User: The target is a ribbon-helix-helix domain-containing protein from Alphaproteobacteria: MIRKHSATLHGHRTSFSLEDEFWEELKRIAAERGLSIAGLIASIDDARAPDSNLSSALRLHVLRWHQEKNASDLR

The starting design is a 74-residue minibinder: PVIEVTITDENIVEDLVDALEEIEKSGKEAPPGGTEYIIYYTENGEEMSSIISRESFILNDYDFVLEAVEKAAQ

Backbone model:
């Protein structure tokens, strides 16, 4: 299921759409890093390429986190 | 801390959406580090969530909406 989310980033309400599986992983990442979910999203938004959309950047963050975790577990 | 709540009461959802719109228009930003809410609801047949701090409701005089949300979730 895809859900539309809205959060305040740097004083502005911003919307993004994520499948629930990605959303759950994003919340897990924030918790593991000791960040608020809005704080994590703001950092990803700040770091993304100007021509990429936020929803895509968030999915890629989850993917890369998983890839790094698998690499660490195997090595 | 993060609090996740789901709201199904259409009247409370209407009050929530109105509050969120007014909070956005006000531009009053809560400081980081407070209690963060993730509020799940349906609007016009769409599945939605809103991520917002407790303090944002308080700063904009919408704490009554947050109280209604908490009551409806329990």
């Amino acid at each position: 299921m895809i859900r539309k989310h809205s959060a305040t980033l740097h004083g502005h309400r911003t919307s993004f759409s994520l499948e629930d599986e990605f959303w759950e992983e994003l919340k897990r990442i924030a918790a593991e890093r000791g960040l608020s979910i809005a704080g994590l999203i703001a950092s990803i938004d700040d770091a993304r390429a100007p021509d990429s959309n936020l929803s895509s950047a968030l999915r890629l963050h989850v993917l890369r986190w998983h890839q790094e975790k698998n690499a660490s577990d195997l090595r | 801390p993060v609090i996740e709540v789901t709201i199904t009461d259409e009247n409370i959802v209407e009050d929530l959406v109105d509050a969120l719109e007014e909070i956005e228009k006000s531009g009053k930003e809560a400081p980081p580090g407070g209690t963060e809410y993730i509020i799940y609801y349906t609007e016009n047949g769409e599945e939605m969530s809103s991520i917002i701090s407790r303090e944002s409701f308080i700063l904009n005089d919408y704490d009554f909406v947050l109280e209604a949300v908490e009551k409806a979730a329990q």

Where do they meet?

Advisor: The binder's third strand pairs with a target strand at K4 and S6. Its first two strands reach the target's helical residues W23, K27, I37 and A38, and its first helix touches target R13. All structures and binding changes here are computed predictions, not laboratory measurements.

User: Binder I38 rests on target W23, while binder S49 pairs with the target strand and hydrogen-bonds to its H5. What do I38R and S49L do?

Advisor: Predicted binding is much weaker, and no reliable complex emerges. A charge beside the tryptophan or the loss of serine's hydroxyl could be responsible.

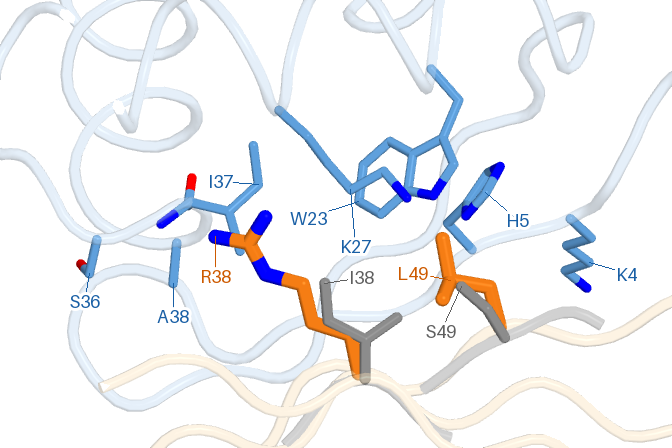
S49L and I38R laid onto the earlier pose near target H5 and W23, with old side chains gray, new ones orange and target residues blue. These views use one predicted model apiece and draw its polar contacts as dashes; only those that persist from model to model count as bonds in the text.

User: What about I38D and S49H at those positions, plus E4W, which replaces a salt bridge to target K27?

Advisor: Computed binding falls sharply, again without a dependable pose. Aspartate probably suits the aromatic surface poorly, but its effect cannot be separated from the others.

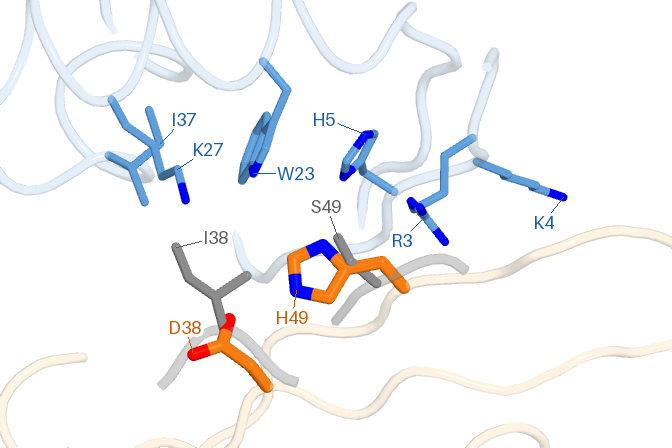
S49H and I38D near target H5, W23 and I37.

User: Suppose S49H comes with I52E, where the isoleucine only grazes target R13?

Advisor: This mutant is expected to be a weaker binder. H49 keeps the strand pairing and the bond to target H5, and E52 bonds to target T8. However, binder Y40 loses target R3, W23 and K27, suggesting that the larger histidine crowds it.

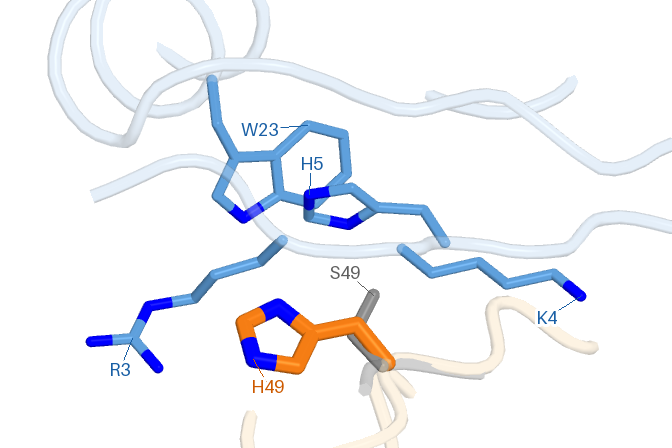
S49H among target R3, H5 and W23.

User: Binder E36 bonds to the backbone of target I37 and A38, E47 salt-bridges target R3, and S50 bonds to target S6. How do E36N, E47W and S50Q fare?

Advisor: Computed binding goes down. N36 and Q50 keep those hydrogen bonds, but W47 merely lies against target R3, losing the salt bridge and a backbone bond to target K4. That loosened strand end may be the cost.

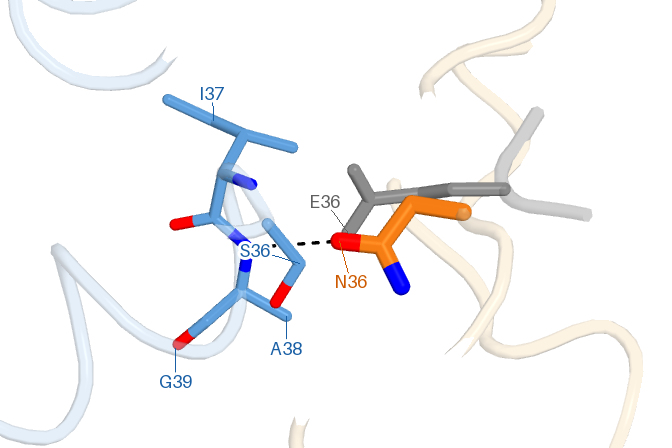
E36N beside target S36, I37 and A38.

User: And aspartate at two of those positions, E36D and S50D?

Advisor: Predicted binding is weaker. D50 gains a salt bridge to target R13, but D36 makes no lasting contact. Shorter reach alone is an incomplete explanation, since the similarly sized asparagine does reach the target backbone.

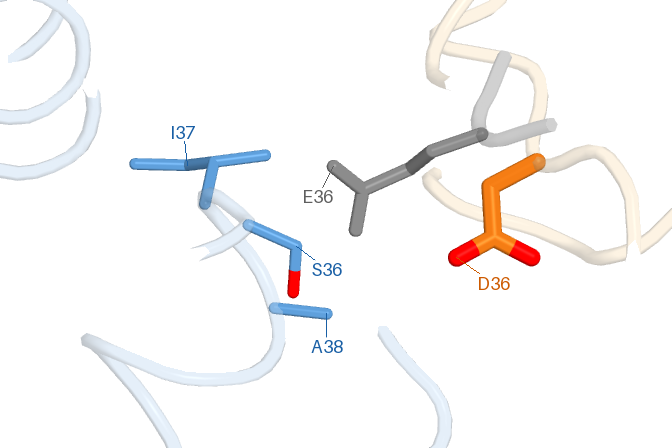
E36D beside target S36, I37 and A38.

User: Binder Y40 touches target R3 and hydrogen-bonds to target W23 and K27. What if Y40S joins E4N and E47D, at the two salt bridges?

Advisor: Computed binding drops a long way. N4 still bonds to target K27 and D47 still bridges to target R3, but S40 has no stable partner, and the backbone bond from position 47 is gone. The smaller side chains probably leave this patch underfilled.

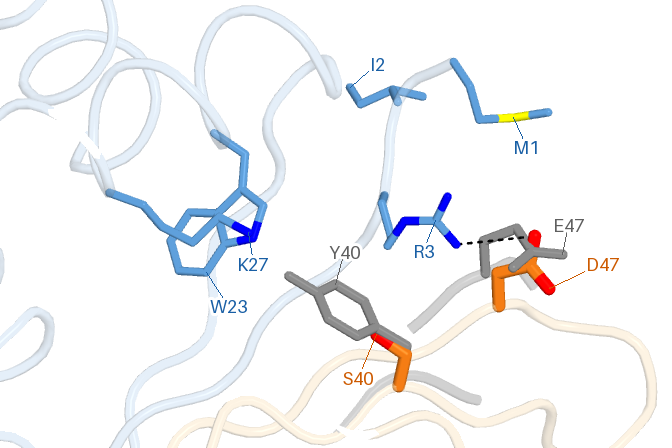
E47D and Y40S near target R3, W23 and K27.

User: What about E47R and M48Q? The glutamate pairs with target R3, and the methionine leans on target K4.

Advisor: Predicted binding is stronger, making this the best design so far. Although R47 sits near the like charge of target R3, it salt-bridges target D20 and bonds to the backbone of target I2, while keeping the strand pairing. Q48's backbone bonds to target R3. The new links plausibly outweigh the repulsion, though either mutation could contribute.

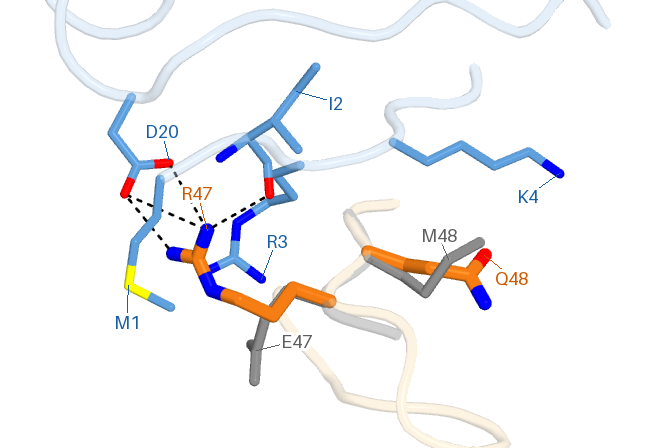
E47R and M48Q with target I2, R3, K4 and D20.

User: On that design, what do V2T and E29K do? Binder V2 has no regular target contact, and E29, in a loop, just brushes target T8.

Advisor: Computed binding goes up, and both mutations carry forward. K29 settles against target G11, while T2 stays out of contact. So small a change in contacts does not clearly explain the gain.

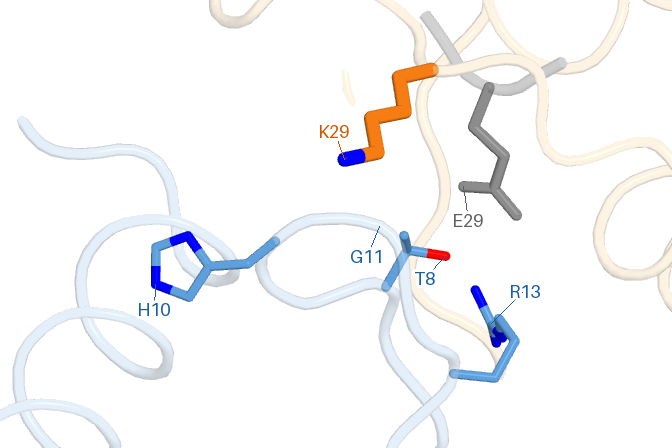
E29K near target T8, H10 and G11.

User: Binder Q48 bonds through its backbone to target R3, and S50 now only skims target S6 and R13. How about Q48R with S50T?

Advisor: The mutant is expected to be a weaker binder than the best design so far. T50 bonds to both target residues, but R48 sits near positive target K4, and binder E36 loses its hold on target I37 and A38. Repulsion and those lost bonds may both matter.

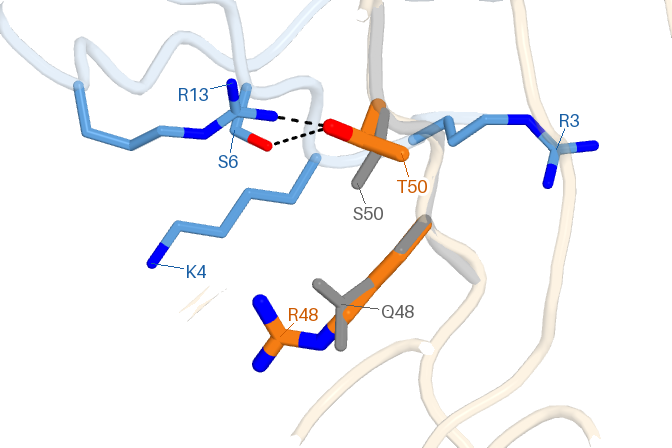
Q48R and S50T near target R3, K4, S6 and R13.

User: Binder E24 touches target R13, R47 bridges to target D20, and I51 nestles against target A7, W23 and I37. What happens with E24D, R47E and I51T?

Advisor: Computed binding goes down. D24 still touches target R13, while E47 has only a salt bridge to target R3. T51 stays paired with the strand but loses target W23 and I37, probably being too small and polar for that hydrophobic patch.

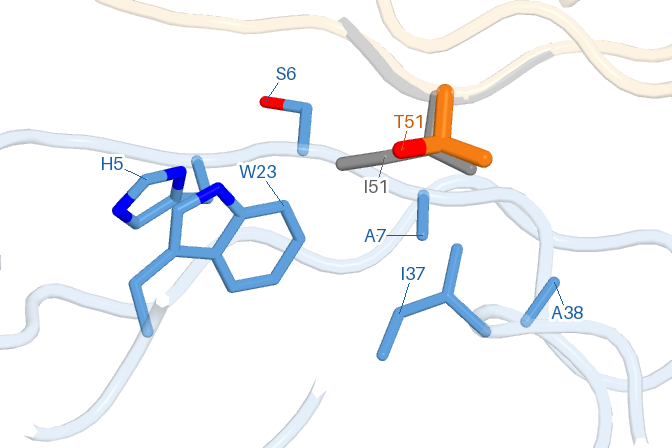
I51T among target A7, W23 and I37.

User: What about I51Y in that patch, with E4W and Y40L replacing two partners of target K27?

Advisor: Predicted binding is far weaker, and the binder has no trustworthy placement. Tyrosine may overfill the patch, while the other mutations remove groups that bond to the target.

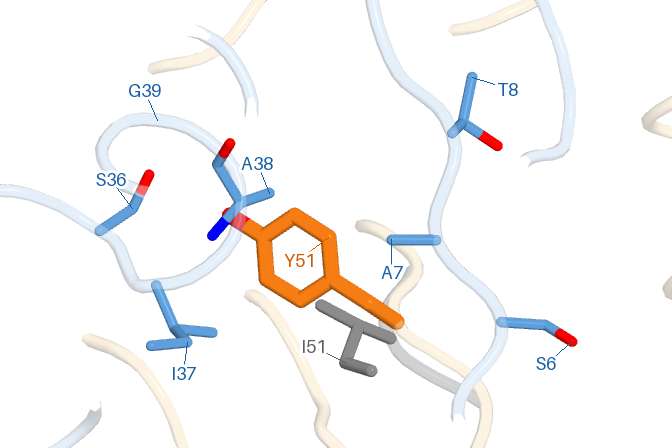
I51Y laid onto the earlier pose near target A7, I37 and A38.

User: And I51L with E36R and S50R? Binder E36 holds the backbone of target I37 and A38, and S50 lies lightly against target S6 and R13.

Advisor: Computed binding goes down steeply, leaving no credible pose. Arginine cannot accept hydrogen bonds as glutamate does, and at position 50 it may repel target R13. The leucine's own effect is unknown.

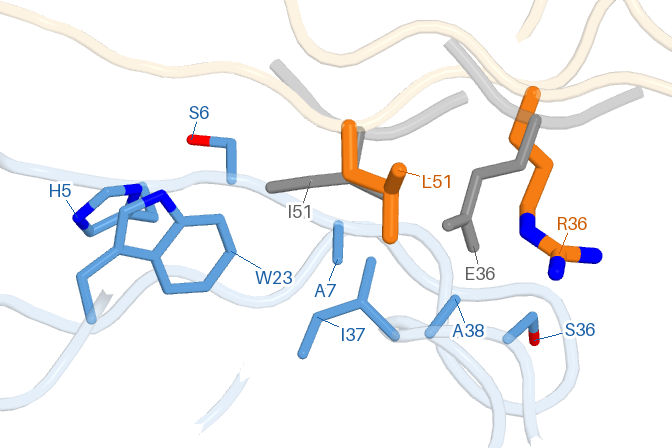
I51L and E36R laid onto the earlier pose near target W23, I37 and A38.

User: How do E24D, Q48W and S56Q fare? Binder E24 touches target R13, Q48 bonds to target R3, and S56, in the second helix, has no settled contact.

Advisor: This mutant is expected to be a stronger binder and becomes the best design so far. D24 adds hydrogen bonds with target H12 and R13. W48 keeps its backbone bond and covers target K4 and H5, Q56 meets target T8, and binder I51 extends the strand pairing to that same threonine. The broader interface probably helps, with no single mutation earning the credit.

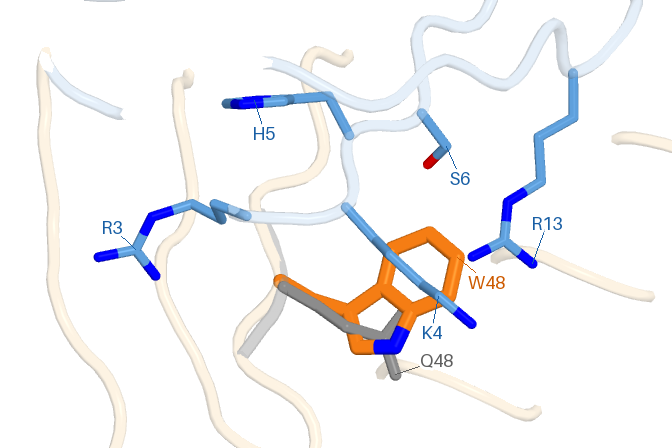
Q48W beside target R3, K4 and H5.

User: Binder E46 now salt-bridges target K4, and loop residue G27 hardly reaches target G11 and H12. What do G27N and E46M do?

Advisor: Predicted binding is weaker. M46 still touches target K4 but cannot pair with its charge, and N27 finds no steady partner. The lost salt bridge is a likely cause, though replacing glycine may also strain the loop.

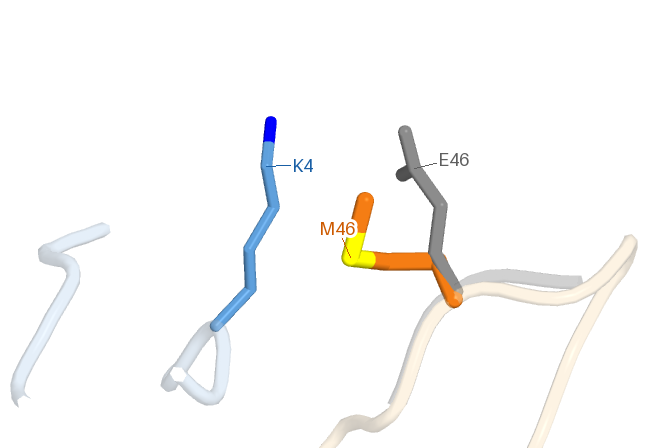
E46M beside target K4.

User: What about L20F, E36I and Y40F? Binder L20 grazes target R13, E36 bonds to target I37's backbone, and Y40 bonds to target W23 and K27.

Advisor: Computed binding falls greatly, with no reliable arrangement to inspect. Removing both the carboxylate and the tyrosine hydroxyl plausibly strips out polar anchors that hydrophobic groups cannot replace.

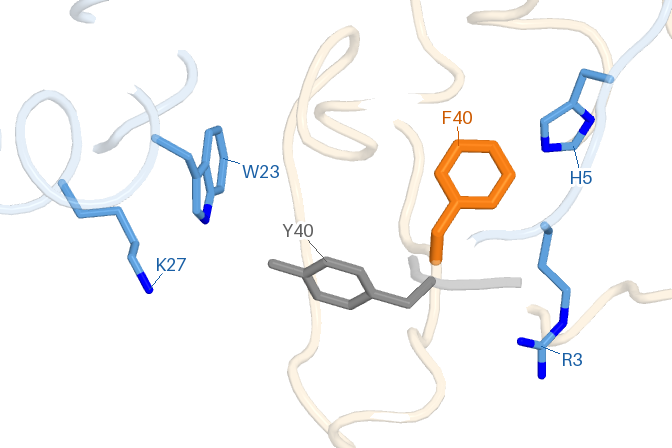
Y40F near target R3, W23 and K27.

User: Suppose that leucine changes by L20H, and target K4's salt-bridge partner by E46R?

Advisor: A much weaker binder is expected. H20 touches target S6, A7 and R13 and bonds to target T8, but the binder shifts position and R46 faces the positive K4. Turning attraction into repulsion may contribute, as may displacement by the histidine.

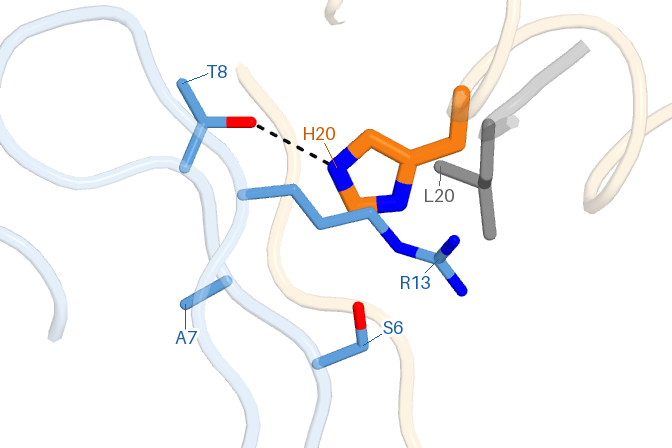
L20H among target S6, A7, T8 and R13.

User: Binder E4 bridges to target K27, D24 bonds with target H12 and R13, and W48 covers target K4 and H5. How about E4Y, D24N and W48Q?

Advisor: Predicted binding is much weaker. N24 retains the aspartate's contacts, but Y4 only rests on target K27, Q48 loses target R3 and H5, and binder E46 loses its salt bridge. Reduced charge pairing and strand coverage are the likely reasons.

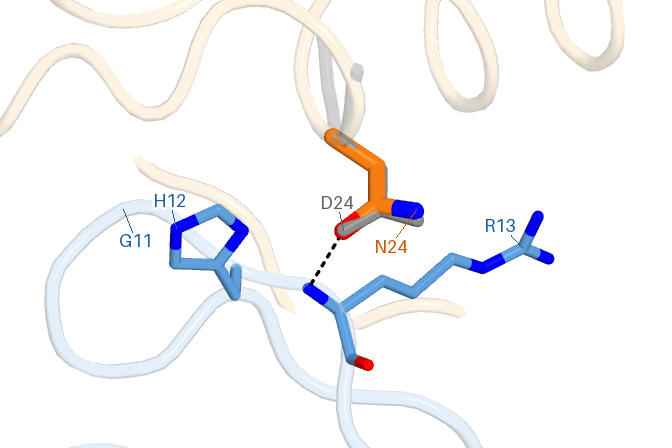
D24N beside target G11, H12 and R13.

User: What do L20I and R47E do? The leucine brushes target R13, and the arginine bonds to target I2 and D20.

Advisor: Computed binding goes down a great deal. I20 rests on target R13, and E47 bridges to target R3 but loses target I2 and D20. Binder I51 also stops pairing with target T8. Both mutants carrying R47E lose ground, which suggests that arginine's links matter, although neither isolates it.

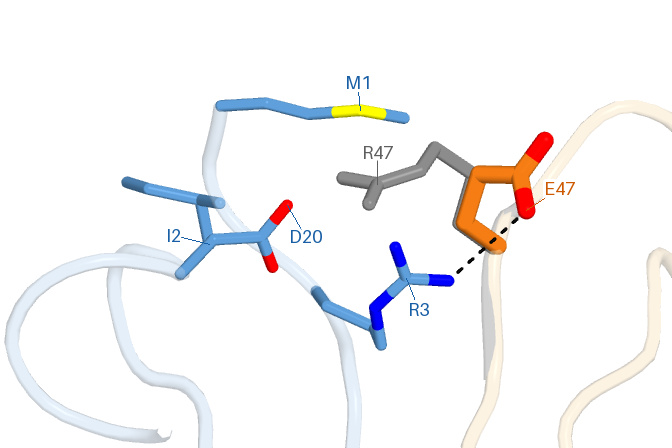
R47E with target M1, I2, R3 and D20.

User: Which design is best overall?

Advisor: The one carrying V2T, E24D, E29K, E47R, M48W and S56Q relative to the start: PTIEVTITDENIVEDLVDALEEIDKSGKKAPPGGTEYIIYYTENGERWSSIISREQFILNDYDFVLEAVEKAAQ

Its predicted binding is much stronger than the starting design's, and its interface is modelled with confidence.

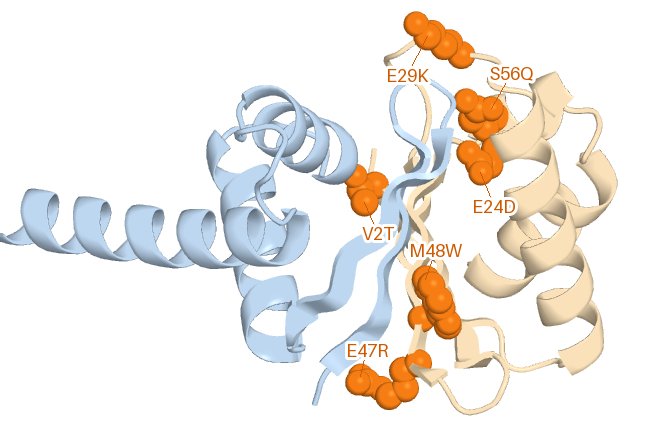
The final complex, with the target pale blue, the binder pale orange and side chains that differ from the start as orange spheres.

User: What does this target want from a binder?

Advisor: The predictions favor a binder strand paired with target K4, S6 and T8. Along it, they favor acidic E46 facing target K4, long, positive R47 reaching target D20, aromatic W48 over target K4 and H5, and small serines at 49 and 50. Hydrophobic binder I38 and I51 cover target W23 and I37.

Around that core, they favor polar anchors: binder Y40 for target W23 and K27, E4 for target K27, E36 for target I37's backbone, and D24 for target H12 and R13.

Because every mutant combines mutations, these preferences are inferences. They argue against charged or polar side chains at binder 38 and 51, positive ones beside target K4, extra bulk at binder 49, and removing the hydrogen-bonding groups at binder 36 and 40.